Binder design against a DUF2141 domain

The target is a DUF2141 domain-containing protein from Cytophagales, possibly a single domain of it.

Target sequence: MKHAHLWLKTLLVVGSTSFLATQAQTVQLTITNLKSTDGQILVAVFKDQQGFKVEKPVSRHRFPKSSLTNGTLKVSLDLPPGTYGLALVDDANKNGKMDKNMLGIPKEGVAFSNFYLSGMSKPTFNDFKFEVKGAPLSLDCKMRNF

The starting design is a helical minibinder of 78 residues: DAAAEADAEFDRKLERLIEIAVERDLSRIDAEANYLILRLFFIFEFPEEAERAGAGYFESKREYLLREVRRRQRERRQ

Predicted starting complex, target first:
């Protein structure tokens, strides 16, 4: 904390508190198999299996679907280097709430980073985790619709 | 109380999901995927309550859903 490097903080350095050394990188999501422009995409970001199991995401994001083209939507997050996994919901009812139209099976879908839920088994964090390193990256998120 | 409200809402939607899964004869995997959707909506609408409930709560509800769907699907085929 009171290290010489800190001091200077400032300018020189970087990497001081590790926060300055870890720049957020652009993570592009290519979300496919979307059925309509109605509603929004909800994205929950998890950092490990424990967070996924206890429903504790490190962040939550909402994206409009107005720029969807041919069933595909591209959106971005900024994430510092580290391990992550994304769970996405196609919220056709557009408010992120469990209203009376939620769970109308043809309206909602689910997707995960770089992992298609094909019905083989229940997903674990290891199935859809990815690494953010020192560069931008792209993820495929194919929606499983019902 | 907010926690009680969140629990009641989750249970209402869980029962609705069971009904849909039976009515449309969903496979076990598709019923599980729809449960996951319900779970994700819960963390968006009730994030603090989801955190407090923990993994045991959600796992027991998942097990209940799968048992009831299977049981009611068998009854319907008779």
């Amino acid at each position: 904390m009171k290290h010489a490097h800190l001091w200077l903080k400032t300018l020189l350095v970087v990497g001081s508190t590790s926060f300055l050394a870890t720049q957020a990188q652009t993570v592009q999501l290519t979300i496919t198999n979307l059925k309509s422009t109605d509603g929004q995409i909800l994205v929950a970001v998890f950092k490990d299996q424990q967070g996924f199991k206890v429903e504790k995401p490190v962040s939550r994001h909402r994206f409009p679907k107005s720029s969807l083209t041919n069933g595909t939507l591209k959106v971005s997050l900024d994430l510092p280097p580290g391990t992550y996994g994304l769970a996405l919901v196609d919220d056709a009812n557009k408010n992120g709430k469990m209203d009376k139209n939620m769970l109308g099976i043809p309206k909602e879908g689910v997707a995960f980073s770089n992992f298609y839920l094909s019905g083989m088994s229940k997903p674990t964090f290891n199935d859809f985790k990815f690494e953010v390193k020192g560069a931008p990256l792209s993820l495929d998120c194919k929606m499983r619709n019902f | 109380d907010a926690a009680a409200e969140a629990d009641a809402e989750f249970d209402r939607k869980l029962e609705r999901l069971i009904e849909i899964a039976v009515e449309r004869d969903l496979s076990r995997i598709d019923a599980e995927a729809n449960y996951l959707i319900l779970r994700l909506f819960f963390i968006f609408e009730f994030p603090e309550e989801a955190e407090r409930a923990g993994a045991g709560y959600f796992e027991s509800k998942r097990e209940y859903l799968l048992r009831e769907v299977r049981r009611r699907q068998r009854e319907r085929r008779q």

The target's site combines hydrophobic strand residues, including L42, A87 and V89, with surrounding loops bearing E55, E108 and F146. All structures and binding outcomes here are computed, not measured. Each round makes replacements in the binder and is compared with the baseline, the best design so far.

Q: What do L17V and I29L do together?

A: Predicted affinity decreases sharply. Binder position 17, in helix 1, has no steady contact before or after. Position 29, in helix 2, moves from target G119 to F146 as the pose shifts, and binder D30 loses its salt bridge to target R144, which may explain some of the cost.

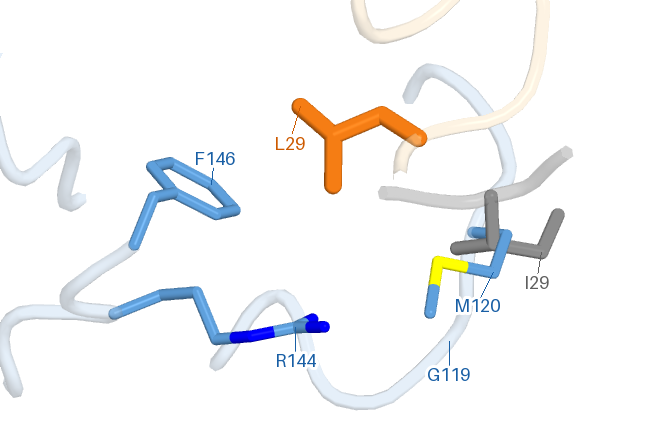
I29L with target G119, M120, R144 and F146; close-ups show the old side chain gray, the new one orange and the target blue. Each close-up shows one of several predicted models, with close polar atoms joined by dashes; the discussion ignores those that don't recur across predictions.

Q: How does I29L fare with L36E?

A: The pair is predicted to be very damaging. Binder L29 keeps target G119 and adds M120. In helix 2, binder L36 lies against target F112, whereas glutamate only grazes K122, trading hydrophobic packing for a poorly engaged charge. Neither replacement is isolated here.

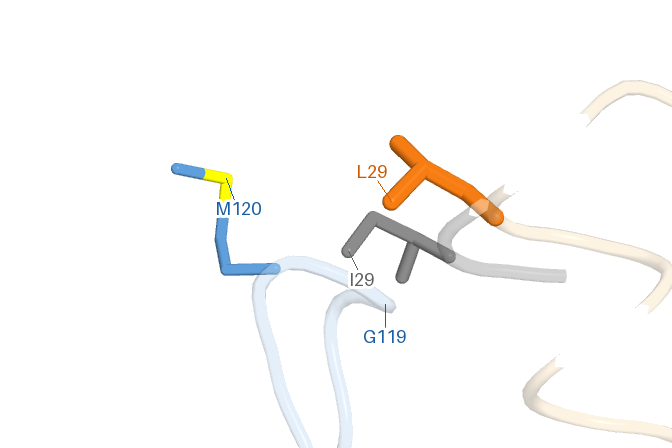
I29L with target G119 and M120.

Q: And I29L alone?

A: Predicted affinity decreases steeply. Leucine has no steady contact, the pose shifts, and binder D30 loses target R144 and F146. Moving the side chain's branch point apparently suffices to unseat this end of helix 2.

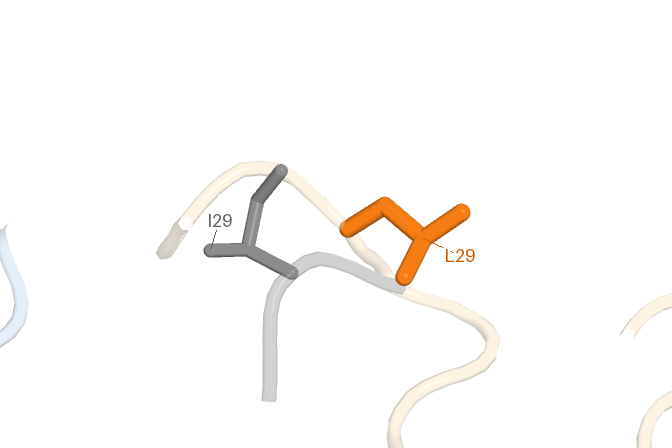
I29L, with the old binder laid onto the new pose and no target residue close enough to draw.

Q: What follows from F41L?

A: It is predicted to be strongly damaging. Binder F41, in helix 2, fills a broad hollow including target L42, V89, D91, G96, M98 and M102. Leucine only brushes L42 and D91, and is probably too small for the space in this pose.

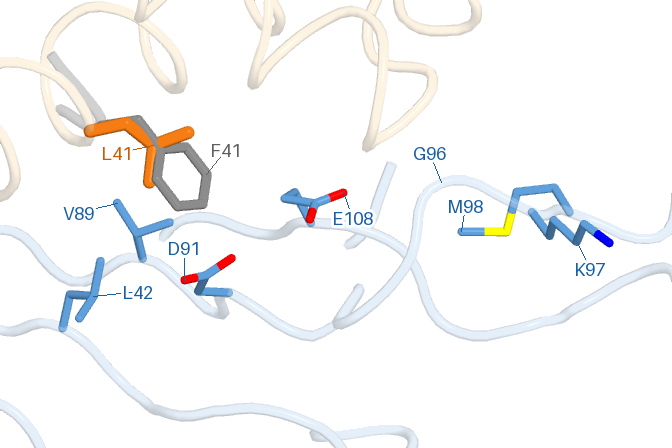
F41L with target L42, V89, D91 and M98.

Q: What about F44Y?

A: Predicted affinity decreases greatly. Binder F44, late in helix 2, rests on target L42, V43, R60 and R62. The variant has no reliable pose, so a lack of room for the hydroxyl is only a guess.

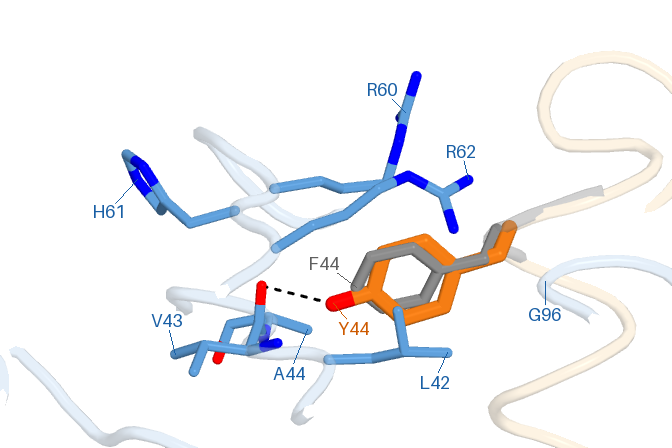
F44Y with target L42, V43, R60 and R62.

Q: What does E9W do?

A: It is predicted to be advantageous and joins the baseline. Binder E9, in helix 1, touches target M98, yet tryptophan finds no steady partner. Elsewhere, binder E32 gains target S121 and binder L36 gains target K122. The benefit may be indirect, since the new side chain's contacts do not explain it.

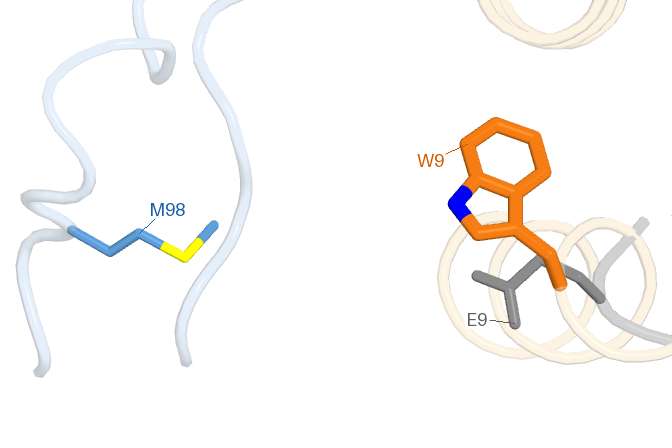
E9W with target M98.

Q: How does I29L behave alongside W9?

A: It is predicted to be tolerated, with about the same affinity, and the baseline stays. Binder I29 now sits on target M120, which leucine keeps while adding G119. The new contacts of binder E32 and L36 disappear, so gains and losses may cancel.

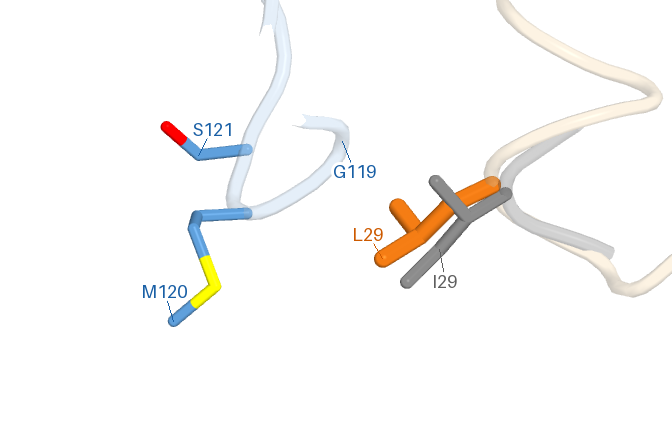
I29L with target G119, M120 and S121.

Q: What happens with L40F?

A: Predicted affinity decreases heavily. Binder L40, in mid-helix 2, meets target A87 and V89. Phenylalanine also reaches L42, V43, A44 and L88. The wider contact does not explain the loss, though the ring may crowd the strands.

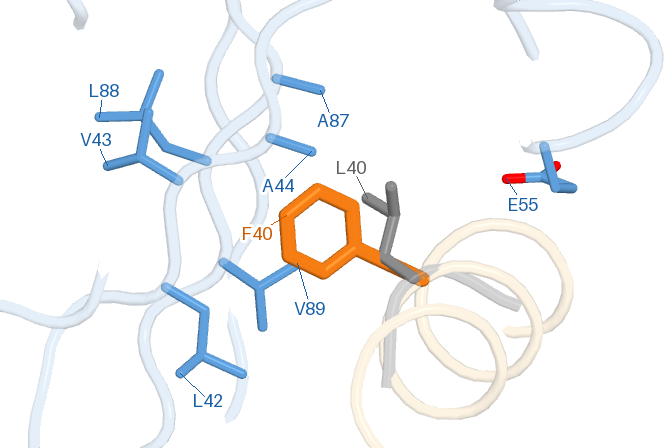
L40F with target L42, V43, A44, A87, L88 and V89.

Q: What is the effect of A33F?

A: It is predicted to be severely damaging. Binder A33, in helix 2, nestles against target S121 and F146. The variant cannot be placed with confidence, suggesting that this close approach needs a small side chain.

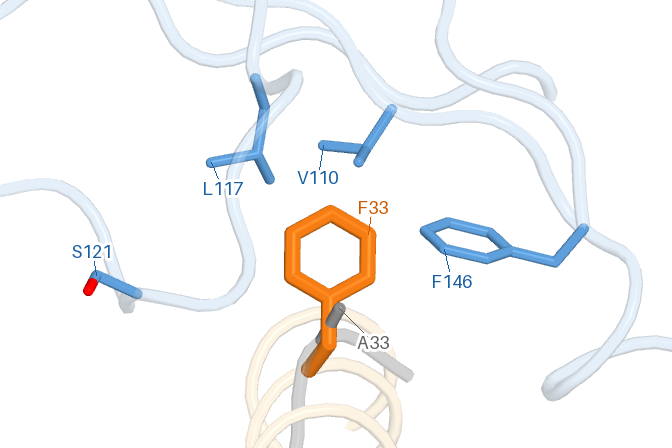
A33F with target V110, L117, S121 and F146.

Q: How about I43K?

A: There is a large decrease in predicted affinity. Binder I43, in helix 2, lies against target E55, P57 and R60, and lysine yields no dependable pose. Despite the nearby glutamate, compact nonpolar packing seems to suit this spot better than a long, charged chain.

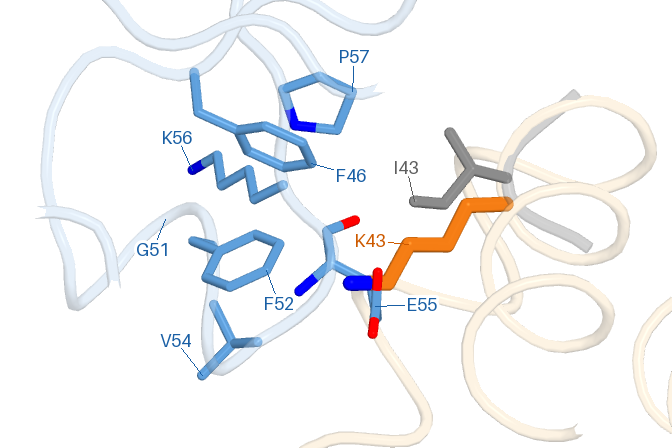
I43K laid onto the earlier design's pose, with target F46, E55, K56 and P57.

Q: What comes of N34D with F58Q?

A: Together they are predicted to be damaging. In helix 2, binder N34 leans on target F146, while aspartate hardly reaches it or M102. In helix 4, binder position 58 touches target E55 either way. Binder D30 also loses target F146, so looser packing there may contribute, but the replacements cannot be separated.

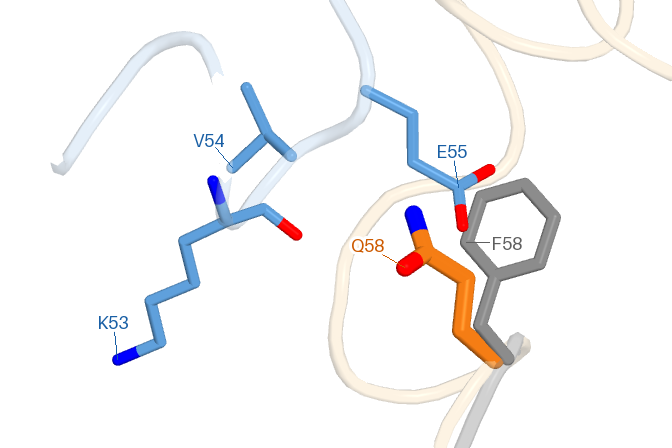
F58Q with target K53, V54 and E55.

Q: And D30E with I43V?

A: Predicted affinity decreases. Binder D30, in helix 2, pairs with target R144 and touches F146; the longer glutamate holds neither. Binder V43 retains isoleucine's partners. The lost salt bridge is a plausible cause, though neither replacement is tested alone.

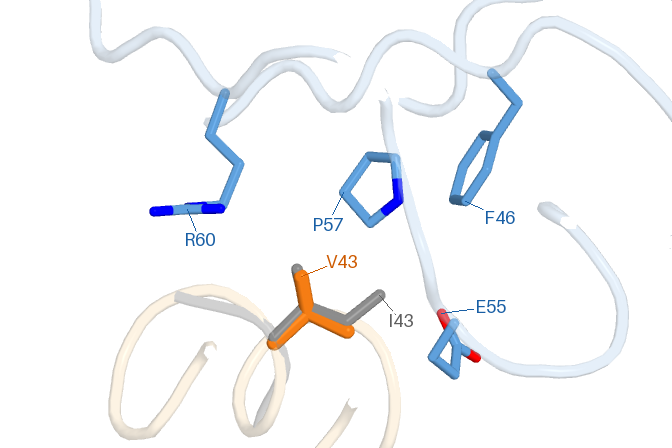
I43V with target F46, E55, P57 and R60.

Q: What does F41L do alongside W9?

A: Predicted affinity increases, and L41 is carried forward. In this baseline binder F41 touches target L42, V89, D91 and E108, but no longer G96, M98 or M102, so there may be less to lose than before. Leucine keeps only V89, while binder F44 gains a backbone hydrogen bond to target R62, perhaps because the helix settles closer.

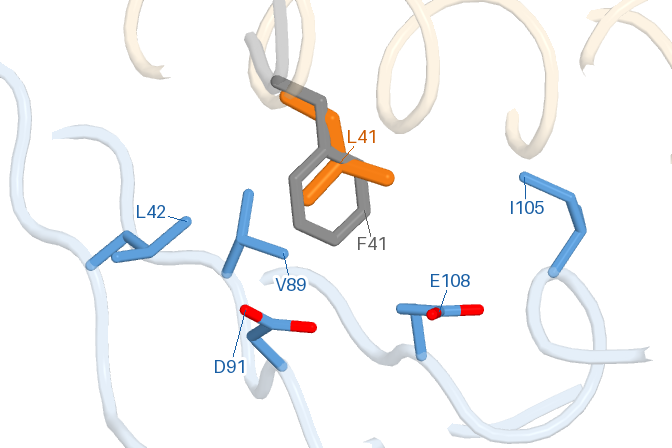
F41L with target L42, V89, D91, I105 and E108.

Q: What results from I43N with F44I?

A: The combination is predicted to be highly damaging. Binder N43 loses target P57 and only skims E55, K56 and R60. Binder I44 keeps target L42 and R60 but gives up V43, A44 and R62, including the hydrogen bond. Both losses of packing may contribute.

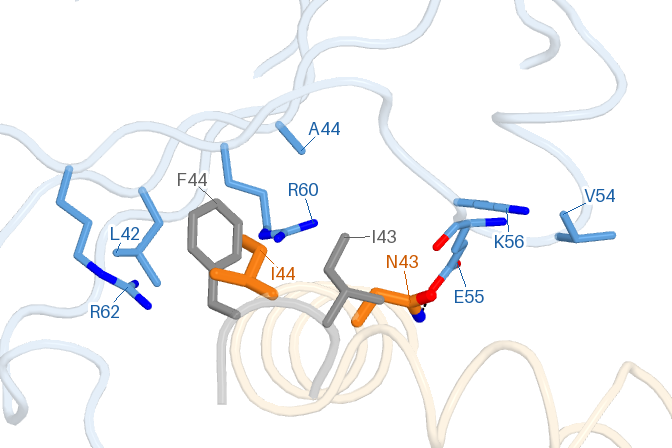
F44I and I43N with target L42, A44, E55, K56, R60 and R62.

Q: What does I29L do with both W9 and L41 present?

A: Predicted affinity decreases sharply. Binder I29 touches target M120 and S121, but leucine holds only M120. Binder A33 loses target S121 and binder D30 loses target F146, suggesting again that leucine can disturb its neighbours.

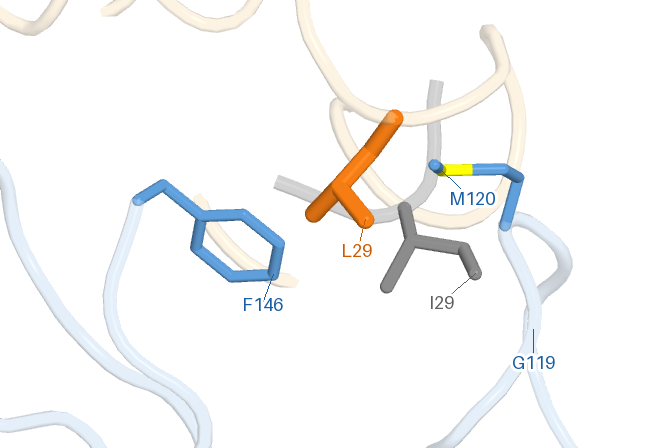
I29L, with the old binder laid onto the new pose, near target G119, M120 and F146.

Q: How do I20Y and L40Y fare together?

A: They are predicted to be advantageous, and both are kept. In helix 1, binder position 20 moves from target P106 to K107 and F146, hydrogen bonding to the F146 backbone. Binder Y40 keeps target A87 and V89, adds F46 and hydrogen bonds to E55. The pose shifts, and binder K13 gains a salt bridge to target E108. Tyrosine's hydroxyl may anchor the ring at 40 as phenylalanine cannot, but the baselines differ and neither replacement can take sole credit.

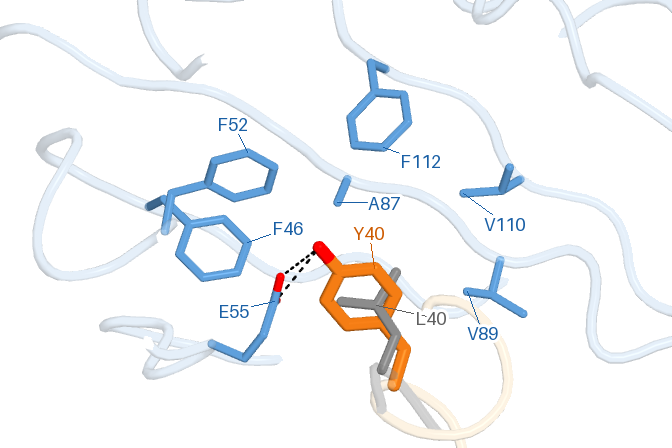
L40Y with target F46, E55, A87 and V89.

The best design carries E9W, I20Y, L40Y and F41L, with a confidently modelled interface and far higher predicted affinity than the start.

Final sequence: DAAAEADAWFDRKLERLIEYAVERDLSRIDAEANYLILRYLFIFEFPEEAERAGAGYFESKREYLLREVRRRQRERRQ

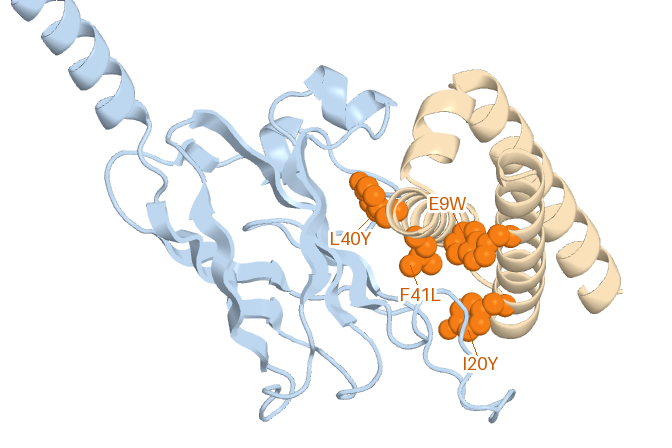
The final complex, with the target pale blue, the binder pale orange and side chains differing from the start as orange spheres.

Q: What does this target want from a binder?

A: The predictions favor an interface carried by helix 2. At one end, they favor binder I29 against target M120 and S121, a short acid at 30 for target R144, and a small residue at 33. Binder I37 covers target E108 to V110, though it is never varied. At the other end, they favor a branched nonpolar residue at 43 by target P57 and phenylalanine at 44 over target L42 and R62. Tyrosines at binder 20 and 40 are favored as a pair, combining packing with hydrogen bonds. Leucine at 41 is favored only with W9 present.

The predictions argue against bulk at binder position 33, lysine at 43, tyrosine at 44, phenylalanine at 40 and leucine at 29, which is neutral at best. More contact is not always better, and a replacement's predicted effect can reverse when the rest of the binder changes.